The target was a J domain-containing protein from a flowering plant (Pentapetalae), possibly just one domain of it. Its site was a largely helical surface that mixed hydrophobic and charged side chains, and the binder was an antibody Fv. All structures and binding outcomes here were computed, and none was measured in an assay.

Target sequence: MTEEEDGPPNKELYALLHISPEASDEEIRKAYRQWAQIYHPDKYQAPHMKDIATENFQRICEAYEILCDENKRQIYDIYGMEGLTSGLELGPNLNKAQEIKEELERLKRRKEEEKPLHI

Starting design: VH: EVQLLESGGGLVQPGGSLRLSCAASGFTVDSKFMAWVRQAPGKGLEWVSRIFRGVDITHYADSVKGRFTISRDNSKNTLYLQMNSLRAEDTAVYYCAGESLLITSSSGNGFYRAAVHWGQGTLVTVSS VL: DIQMTQSPSSLSASVGDRVTITCRASQSYYNNLAWYQQKPGKAPKLLIYKVSNLFTGVPSRFSGSGSGTEFSLTISGLQPDDFATYYCQQNNVTPMTFGQGTKVEIK

Predicted complex (target, then binder):
């Protein structure tokens, strides 16, 4: 209950990999490789343990795919998972890259404007 | 434009070997989870193998484990399937597939990895 | 292993019909289910991912639902382009497995 208030929501993927939010690309890759081997489904025979390993394996893969992509990582660091799931689609075109940058700044400004006024 | 083009299929005797290639364009083979999926004539789809994005970790179906090896060559932007000790039941069209991480609807929080890009397939026939 | 069982194995329908294809898993898993369409001589195409999410460019007449062990693909207002074989796939537990397919044919 109260533990969810300790840190920003934008650390969960790093915590899943047991790395710092400041981790380099190589540190992210190394952690991903190590955890993917640990949770490899072939290492578990009991159905319950295989199910748990498979779930963790999928979460490790999702974390890596977000953190190894420079644009997705930047969105995640600023806006968390909600930024990634809010419909932001990254295209290859220059105009789409500019649109994504403008949308990120717009979302950042909205969050600043929504801060409550202090008495 | 993303394209996948398989090659290397053909007729081979039981116990023989064959290497399939999947040339990719529009993305690097190291940037996606890559898979082989096969389909025996008149039958359904069967997953064969997957290689991880960015690392050399691989998965295999039990029916091919120990006989097939998935690999990639980033300098040629090509995925491979080395098939050894071939059997009649390996007869199939073999598809190369690229997997993408897809975002669920804005009302949900999550992702799904699915085979978004497919080649046209290459036929492997194992017969005496 | 998780077996995916589709029903029916085939069906005949007319343009404009509503059709529903069912996919049952042999045990519960985390609803990581996709639907693929395949026409003769062609590679499969992704239609729906994570039960109910339409892939880009898929017409809104396609919909997916379900949870636990039972999932459905519905086509509302069948069109000529929809006559094909449909496969469900689970992608949560290795080995990843497909249903046996459901062929949708013109009546």
């Amino acid at each position: 209950m109260t533990e969810e208030e300790d840190g920003p929501p934008n650390k969960e993927l790093y915590a899943l990999l047991h790395i710092s939010p400041e981790a380099s690309d190589e540190e992210i890759r190394k952690a991903y490789r190590q955890w993917a081997q640990i949770y490899h489904p072939d290492k578990y025979q009991a159905p319950h343990m295989k199910d748990i390993a498979t779930e963790n394996f999928q979460r490790i893969c999702e974390a890596y795919e977000i953190l190894c992509d420079e644009n997705k990582r930047q969105i995640y660091d600023i806006y968390g998972m909600e930024g990634l799931t809010s419909g932001l689609e990254l295209g290859p075109n220059l105009n789409k890259a500019q649109e994504i940058k403008e949308e990120l700044e717009r979302l950042k400004r909205r969050k600043e404007e929504e801060k409550p006024l202090h008495i | 434009e993303v394209q996948l083009l398989e090659s290397g299929g053909g007729l081979v005797q039981p116990g023989g070997s064959l290497r399939l290639s999947c040339a990719a364009s529009g993305f690097t083979v190291d940037s996606k989870f890559m898979a082989w999926v096969r389909q025996a004539p008149g039958k359904g789809l069967e997953w064969v193998s997957r290689i991880f994005r960015g690392v050399d970790i691989t998965h295999y179906a039990d029916s091919v484990k120990g006989r097939f090896t998935i690999s990639r060559d980033n300098s040629k932007n090509t995925l491979y399937l080395q098939m050894n000790s071939l059997r009649a039941e390996d007869t199939a069209v073999y598809y190369c597939a690229g997997e993408s991480l897809l975002i669920t609807s804005s009302s949900g929080n999550g992702f799904y990895r699915a085979a978004v890009h497919w080649g046209q397939g290459t036929l492997v026939t194992v017969s005496s | 292993d998780i077996q995916m069982t589709q029903s029916p194995s085939s069906l005949s329908a007319s343009v404009g019909d509503r059709v529903t294809i069912t996919c049952r898993a042999s045990q519960s898993y985390y609803n990581n289910l996709a639907w693929y369409q395949q026409k003769p001589g062609k590679a499969p195409k992704l239609l729906i991912y994570k039960v109910s999410n339409l892939f880009t460019g898929v017409p809104s007449r396609f919909s997916g639902s379900g949870s636990g062990t039972e999932f459905s693909l519905t086509i509302s207002g069948l069109q000529p382009d929809d006559f094909a074989t449909y496969y469900c796939q689970q992608n949560n537990v290795t080995p990843m497995t497909f249903g046996q397919g459901t062929k949708v044919e013109i009546k």

Numbering runs sequentially along each chain. Binder residues carry the prefix VH or VL, and all others belong to the target. Each round made substitutions in the parent sequence, the best design up to that point.

## Round 1

VH F111M was paired with VL T94M. VH F111, in CDR-H3, had rested on the hydrophobic patch of I66, M81 and L84, and VL T94, in CDR-L3, on P41. The predicted binding verdict was that the design had worsened. No reliable pose emerged. A flexible methionine may have replaced the flat ring poorly, but either substitution could have been responsible.

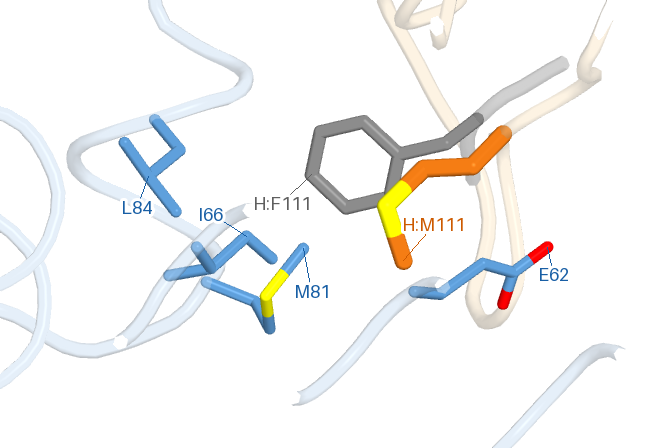
VH F111M near target E62, I66, M81 and L84, with the old side chain gray, the new one orange and target residues blue. These views use one predicted model apiece and draw its polar contacts as dashes; only those that persist from model to model count as bonds in the text.

## Round 2

VH F111T changed the same ring on its own. Relative to the parent sequence, it weakened the predicted association, and the model could not place the binder with confidence. Threonine was probably too short and polar to cover the patch.

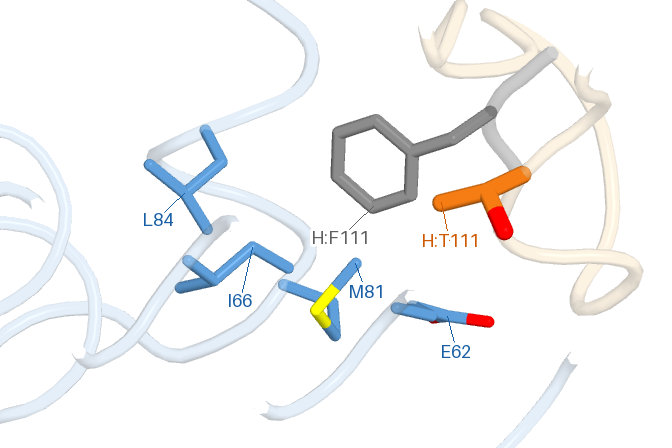
VH F111T near target E62, I66, M81 and L84.

## Round 3

VH G54N and VH N109H came together. The CDR-H2 glycine had made a backbone hydrogen bond to R29, while the CDR-H3 asparagine had only grazed M81 and T85. The variant was predicted to perform worse than the parent sequence. Without a dependable pose, the contacts offered no explanation.

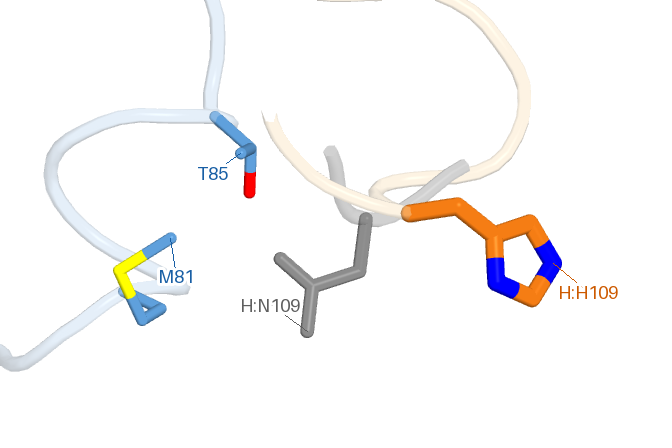
VH N109H, laid onto the earlier design's pose, near target M81 and T85.

## Round 4

VH F52Y added a hydroxyl to a CDR-H2 ring that had lain against Y32, A36, F57 and C61. Predicted binding improved greatly, and the variant became the parent sequence.

The tyrosine kept F57 and C61 as the binder shifted. VH V55 gained A36, and VH I57 gained H40 and P41. Meanwhile VH F33 left E65, VH R53 left C68, and VH G54 lost its bond to R29. No hydrogen bond to the target appeared for the hydroxyl, so the benefit may have come from reseating the loop.

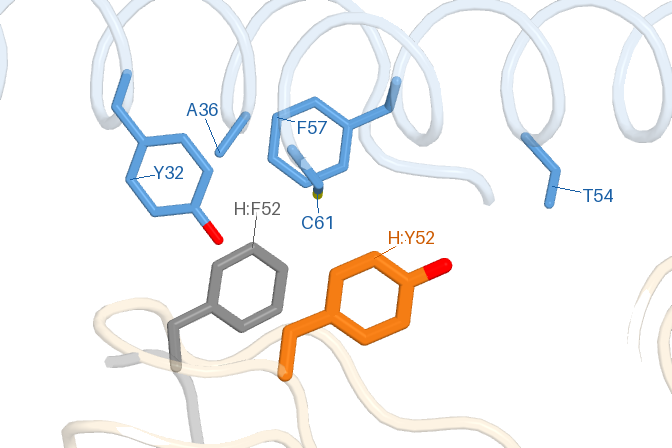
VH F52Y near target Y32, A36, T54, F57 and C61.

## Round 5

VH F33H altered a CDR-H1 residue touching C61, and VH G110P a CDR-H3 residue with no lasting contact. Together they strengthened the predicted association, and both were carried forward.

The histidine stayed on C61 and the proline met T85. The pose moved again, giving backbone hydrogen bonds from VH G54 to R33 and from VH L101 to E65, while VH Y52 left C61 and VH I57 left P41. Proline may have stiffened the loop, and histidine may have suited the nearby acidic surface, but their effects were not separated.

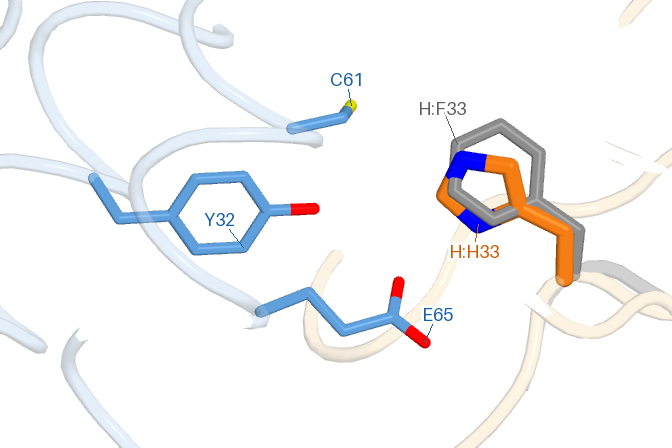
VH F33H near target Y32, C61 and E65.

## Round 6

VH F111S replaced the ring that now lay against E62, I66 and M81. The variant was predicted to perform far worse than the parent sequence and had no trustworthy pose. As with threonine, a small polar side chain probably left the patch uncovered.

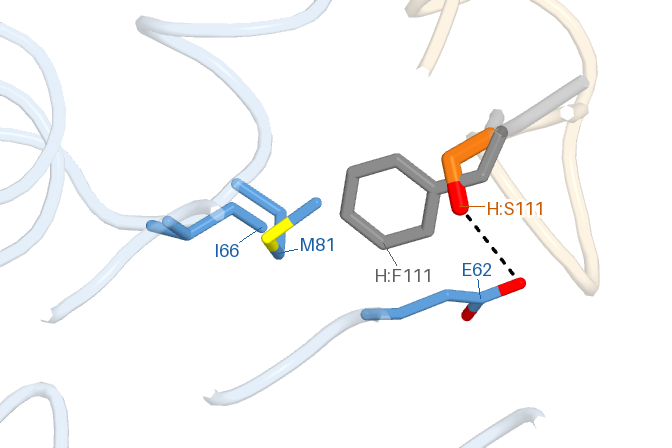
VH F111S near target E62, I66 and M81.

## Round 7

CDR-H3 received VH T104Q, VH S105Q, VH F111H and VH R113F. The threonine and serine had brushed T85, the serine also reaching K111. The phenylalanine had covered its patch, and the arginine had formed a salt bridge with E65. Predicted binding worsened sharply, and the placement became uncertain. A more polar ring and the loss of a positive charge were both plausible causes.

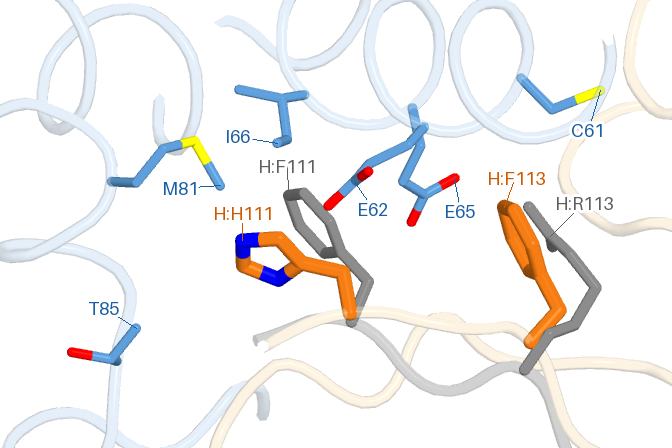
VH F111H and VH R113F near target C61, E62, E65, I66, M81 and T85.

## Round 8

VH Y52N exchanged the ring touching F57 for a small amide. It greatly weakened the predicted association, leaving no settled pose. Since phenylalanine and tyrosine had each supported one, aromatic bulk seemed important here.

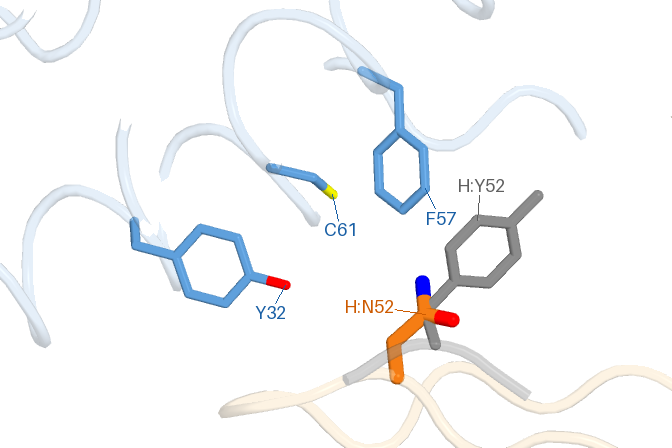
VH Y52N near target Y32, F57 and C61.

## Round 9

VH I57V shortened a CDR-H2 side chain nestled among A36, Q37, H40 and F57, while VH F111G removed the ring from E62, I66 and M81. The variant was expected to perform far worse than the parent sequence, and no convincing complex formed in the model. Losing the ring could have been enough, so the valine's effect remained unknown.

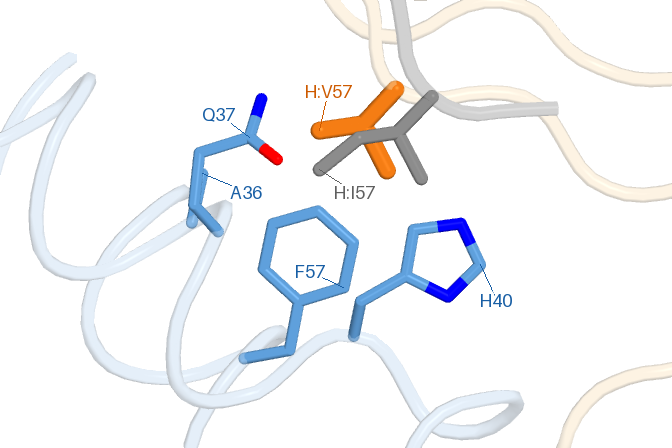
VH I57V near target A36, Q37, H40 and F57.

## Round 10

VH F111I put a branched aliphatic side chain in place of the same ring. It came with VL Y30R in CDR-L1, where the tyrosine no longer made steady contact. Predicted binding worsened markedly, again without a reliable pose. Hydrophobicity alone might not have replaced the ring's shape, although the arginine complicated that reading.

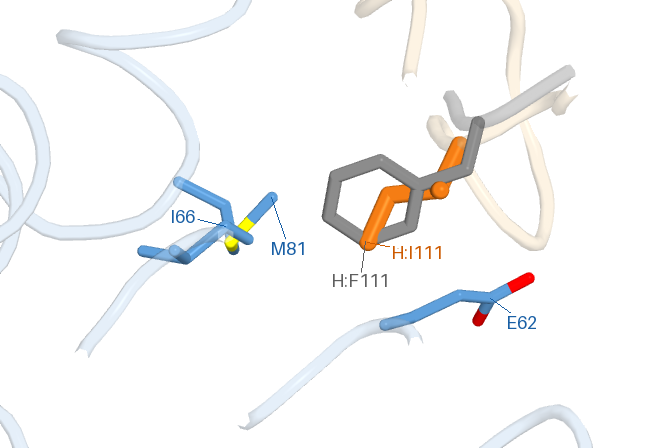
VH F111I near target E62, I66 and M81.

## Round 11

This round combined VH S31D, VH H59Y, VH I103L and VL Y30R. Of the old residues, only VH I103, in CDR-H3, had held steady contact, with L84 and T85. The set strengthened the predicted association and became the parent sequence.

VL R30 formed a salt bridge with E55, and VH Y59, in CDR-H2, settled against H40 and P41. VH L103 kept only L84, VH D31 in CDR-H1 stayed clear of the target, and VH L101 lost its hydrogen bond to E65. The charge pair and added ring surface might each have helped. The arginine's compatibility here also pointed to VH F111I as the trouble in round 10.

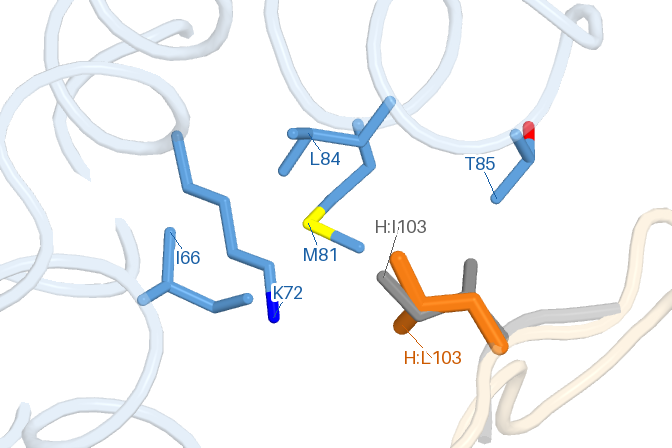
VH I103L near target I66, K72, M81, L84 and T85.

## Round 12

VH D56E lengthened an acidic CDR-H2 residue that had no persistent contact. The variant was predicted to perform on par with the parent sequence and was not kept. The glutamate found no partner either, which probably explained the tolerance. VH Y59 slipped off P41 at no evident cost.

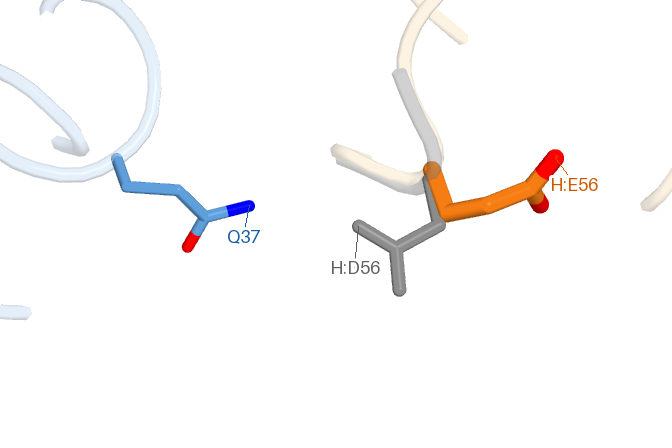
VH D56E near target Q37.

## Round 13

VH Y59H and VH L103I restored starting residues, alongside VH S107G and VH N109S in CDR-H3. The tyrosine had touched H40 and P41, the leucine L84, the asparagine E62 only faintly, and the serine nothing steadily. Predicted binding held about level, so the parent sequence stayed.

VH H59 merely brushed D42, whereas VH I103 reached K72, L84 and T85, and VH P110 gained M81 and T85. The new glycine and serine engaged no more than their predecessors. Gains may have offset losses, or these positions may have mattered little.

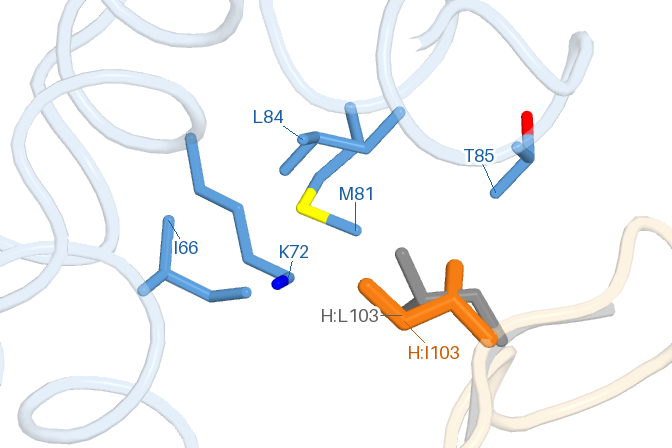
VH L103I near target I66, K72, M81, L84 and T85.

## Round 14

VH Y59L replaced the ring on H40 and P41, and VH L101I changed a CDR-H3 residue lying along E62 and E65. The pair left the predicted association essentially unaltered and was not adopted.

In a shifted pose, VH L59 lost steady contact and VH I101 added C61. VH R113 traded its E65 salt bridge for a hydrogen bond to Q58. Neither the tyrosine nor that bridge therefore appeared indispensable.

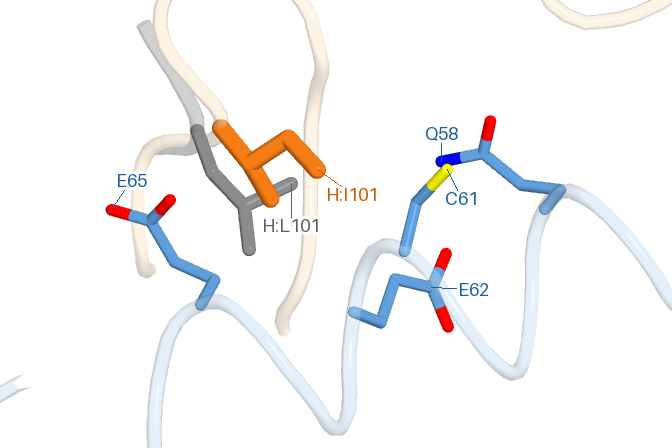
VH L101I near target Q58, C61, E62 and E65.

## Round 15

The substitutions were VH R53K, VH I57F, VH T58R and VH R113E. Both arginines had formed salt bridges with E65, and VH R53, in CDR-H2, had also touched Y64 and bonded to Y32 through its backbone. The isoleucine had contacted A36, Q37, H40 and F57, and the threonine had skimmed H40 and D42. The variant was predicted to perform far worse than the parent sequence.

The pose shifted. VH K53 preserved the bridge and the Y32 bond, but VH F57 kept only H40 and F57, and VH R58 found no partner. VH L101 regained its bond to E65, while VH Y59 left P41 and VL R30 left E55. VH E113 put a negative charge beside E65, making repulsion a likely contributor, though it was not isolated.

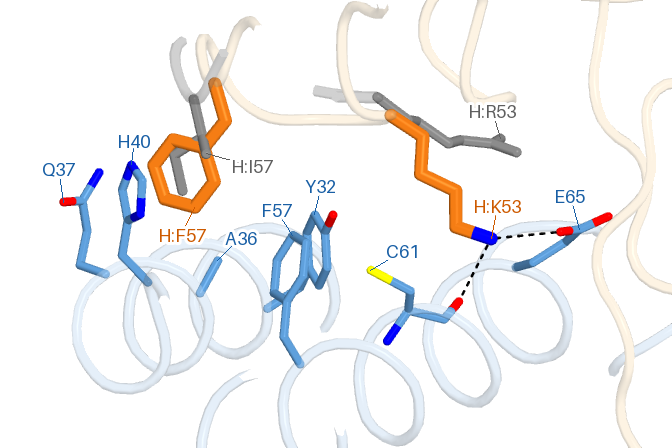
VH R53K and VH I57F near target Y32, A36, Q37, H40, F57, C61 and E65.

## Round 16

VH R53W and VL R30H replaced the arginines paired with E65 and E55, respectively. With them came VH S105H, at a residue grazing T85, and VL N92S, at a CDR-L3 residue whose backbone bonded to Q58. Predicted binding worsened greatly.

The tryptophan retained the Y32 bond and lay against Y64, E65 and C68, and VH H105 leaned on T85. However, both salt bridges vanished, and neither new VL residue held contact. Extra ring surface apparently could not compensate for the lost polar interactions.

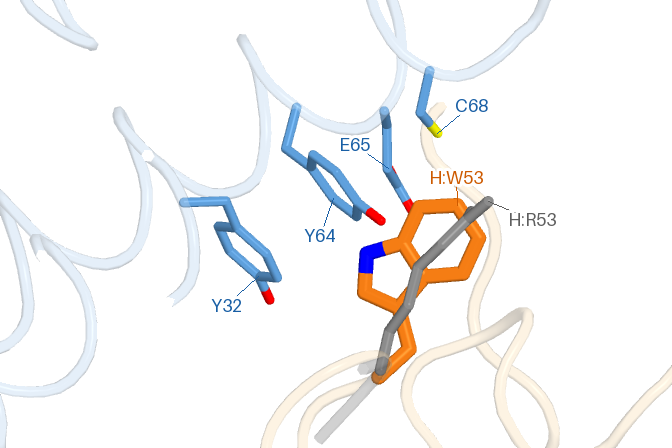
VH R53W near target Y32, Y64, E65 and C68.

## Round 17

VH Y52S, VH R53T, VH G54N and VH L103T were introduced together. The tyrosine had touched F57, the arginine Y32, Y64 and E65, the glycine's backbone R33, and the leucine L84. The set greatly weakened the predicted association.

In an altered pose, VH S52 still reached F57, VH T53 replaced the E65 salt bridge with a hydrogen bond, and VH N54 bonded to R33 and touched Y64. VH T103 left L84 for L90 and hydrogen bonds to the backbone of T85 and G87. Loss of the aromatic ring, as in round 8, and of the charge pair probably outweighed these new contacts.

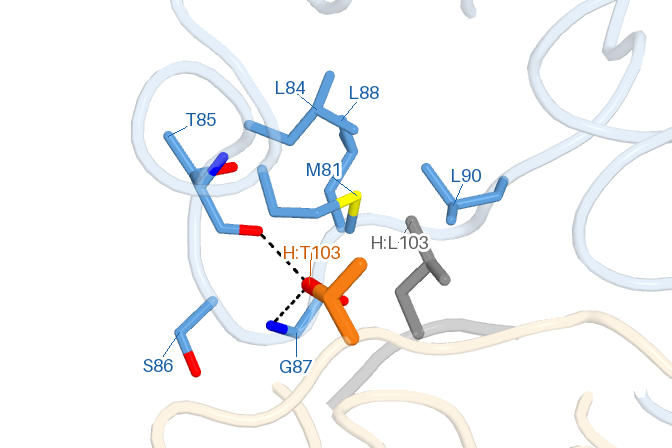
VH L103T near target M81, L84, T85, G87 and L90.

## What the predictions favored

The best design was that of round 11, predicted to bind far better than the start and with a confidently modelled interface. It carried VH S31D, VH F33H, VH F52Y, VH H59Y, VH I103L, VH G110P and VL Y30R.

Final design: VH: EVQLLESGGGLVQPGGSLRLSCAASGFTVDDKHMAWVRQAPGKGLEWVSRIYRGVDITYYADSVKGRFTISRDNSKNTLYLQMNSLRAEDTAVYYCAGESLLLTSSSGNPFYRAAVHWGQGTLVTVSS VL: DIQMTQSPSSLSASVGDRVTITCRASQSYRNNLAWYQQKPGKAPKLLIYKVSNLFTGVPSRFSGSGSGTEFSLTISGLQPDDFATYYCQQNNVTPMTFGQGTKVEIK

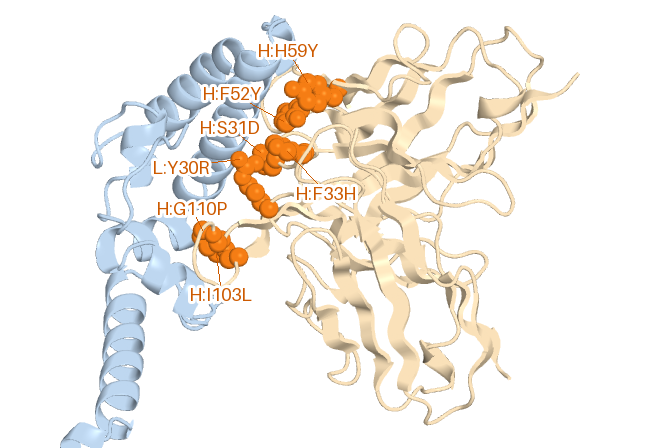
The whole final complex, with the target pale blue, the binder pale orange and side chains that differ from the start as orange spheres.

Above all, the predictions favored tyrosine at VH 52 against F57, and phenylalanine at VH 111 against E62, I66 and M81. Aliphatic side chains filled out the interface, with VH V55 on Y32 and R33, VH I57 between A36 and F57, and leucine or isoleucine at VH 101 and VH 103. Positive charges at VH 53 and VH 113 suited E65, as did one at VL 30 facing E55, although that evidence came from combined substitutions. VH 56 and VH 59 tolerated the replacements tried.

The predictions argued against small polar residues at either aromatic anchor, and every variant that replaced VH F111 fared worse. They also suggested avoiding an acidic side chain beside E65, or giving up salt bridges for bulk.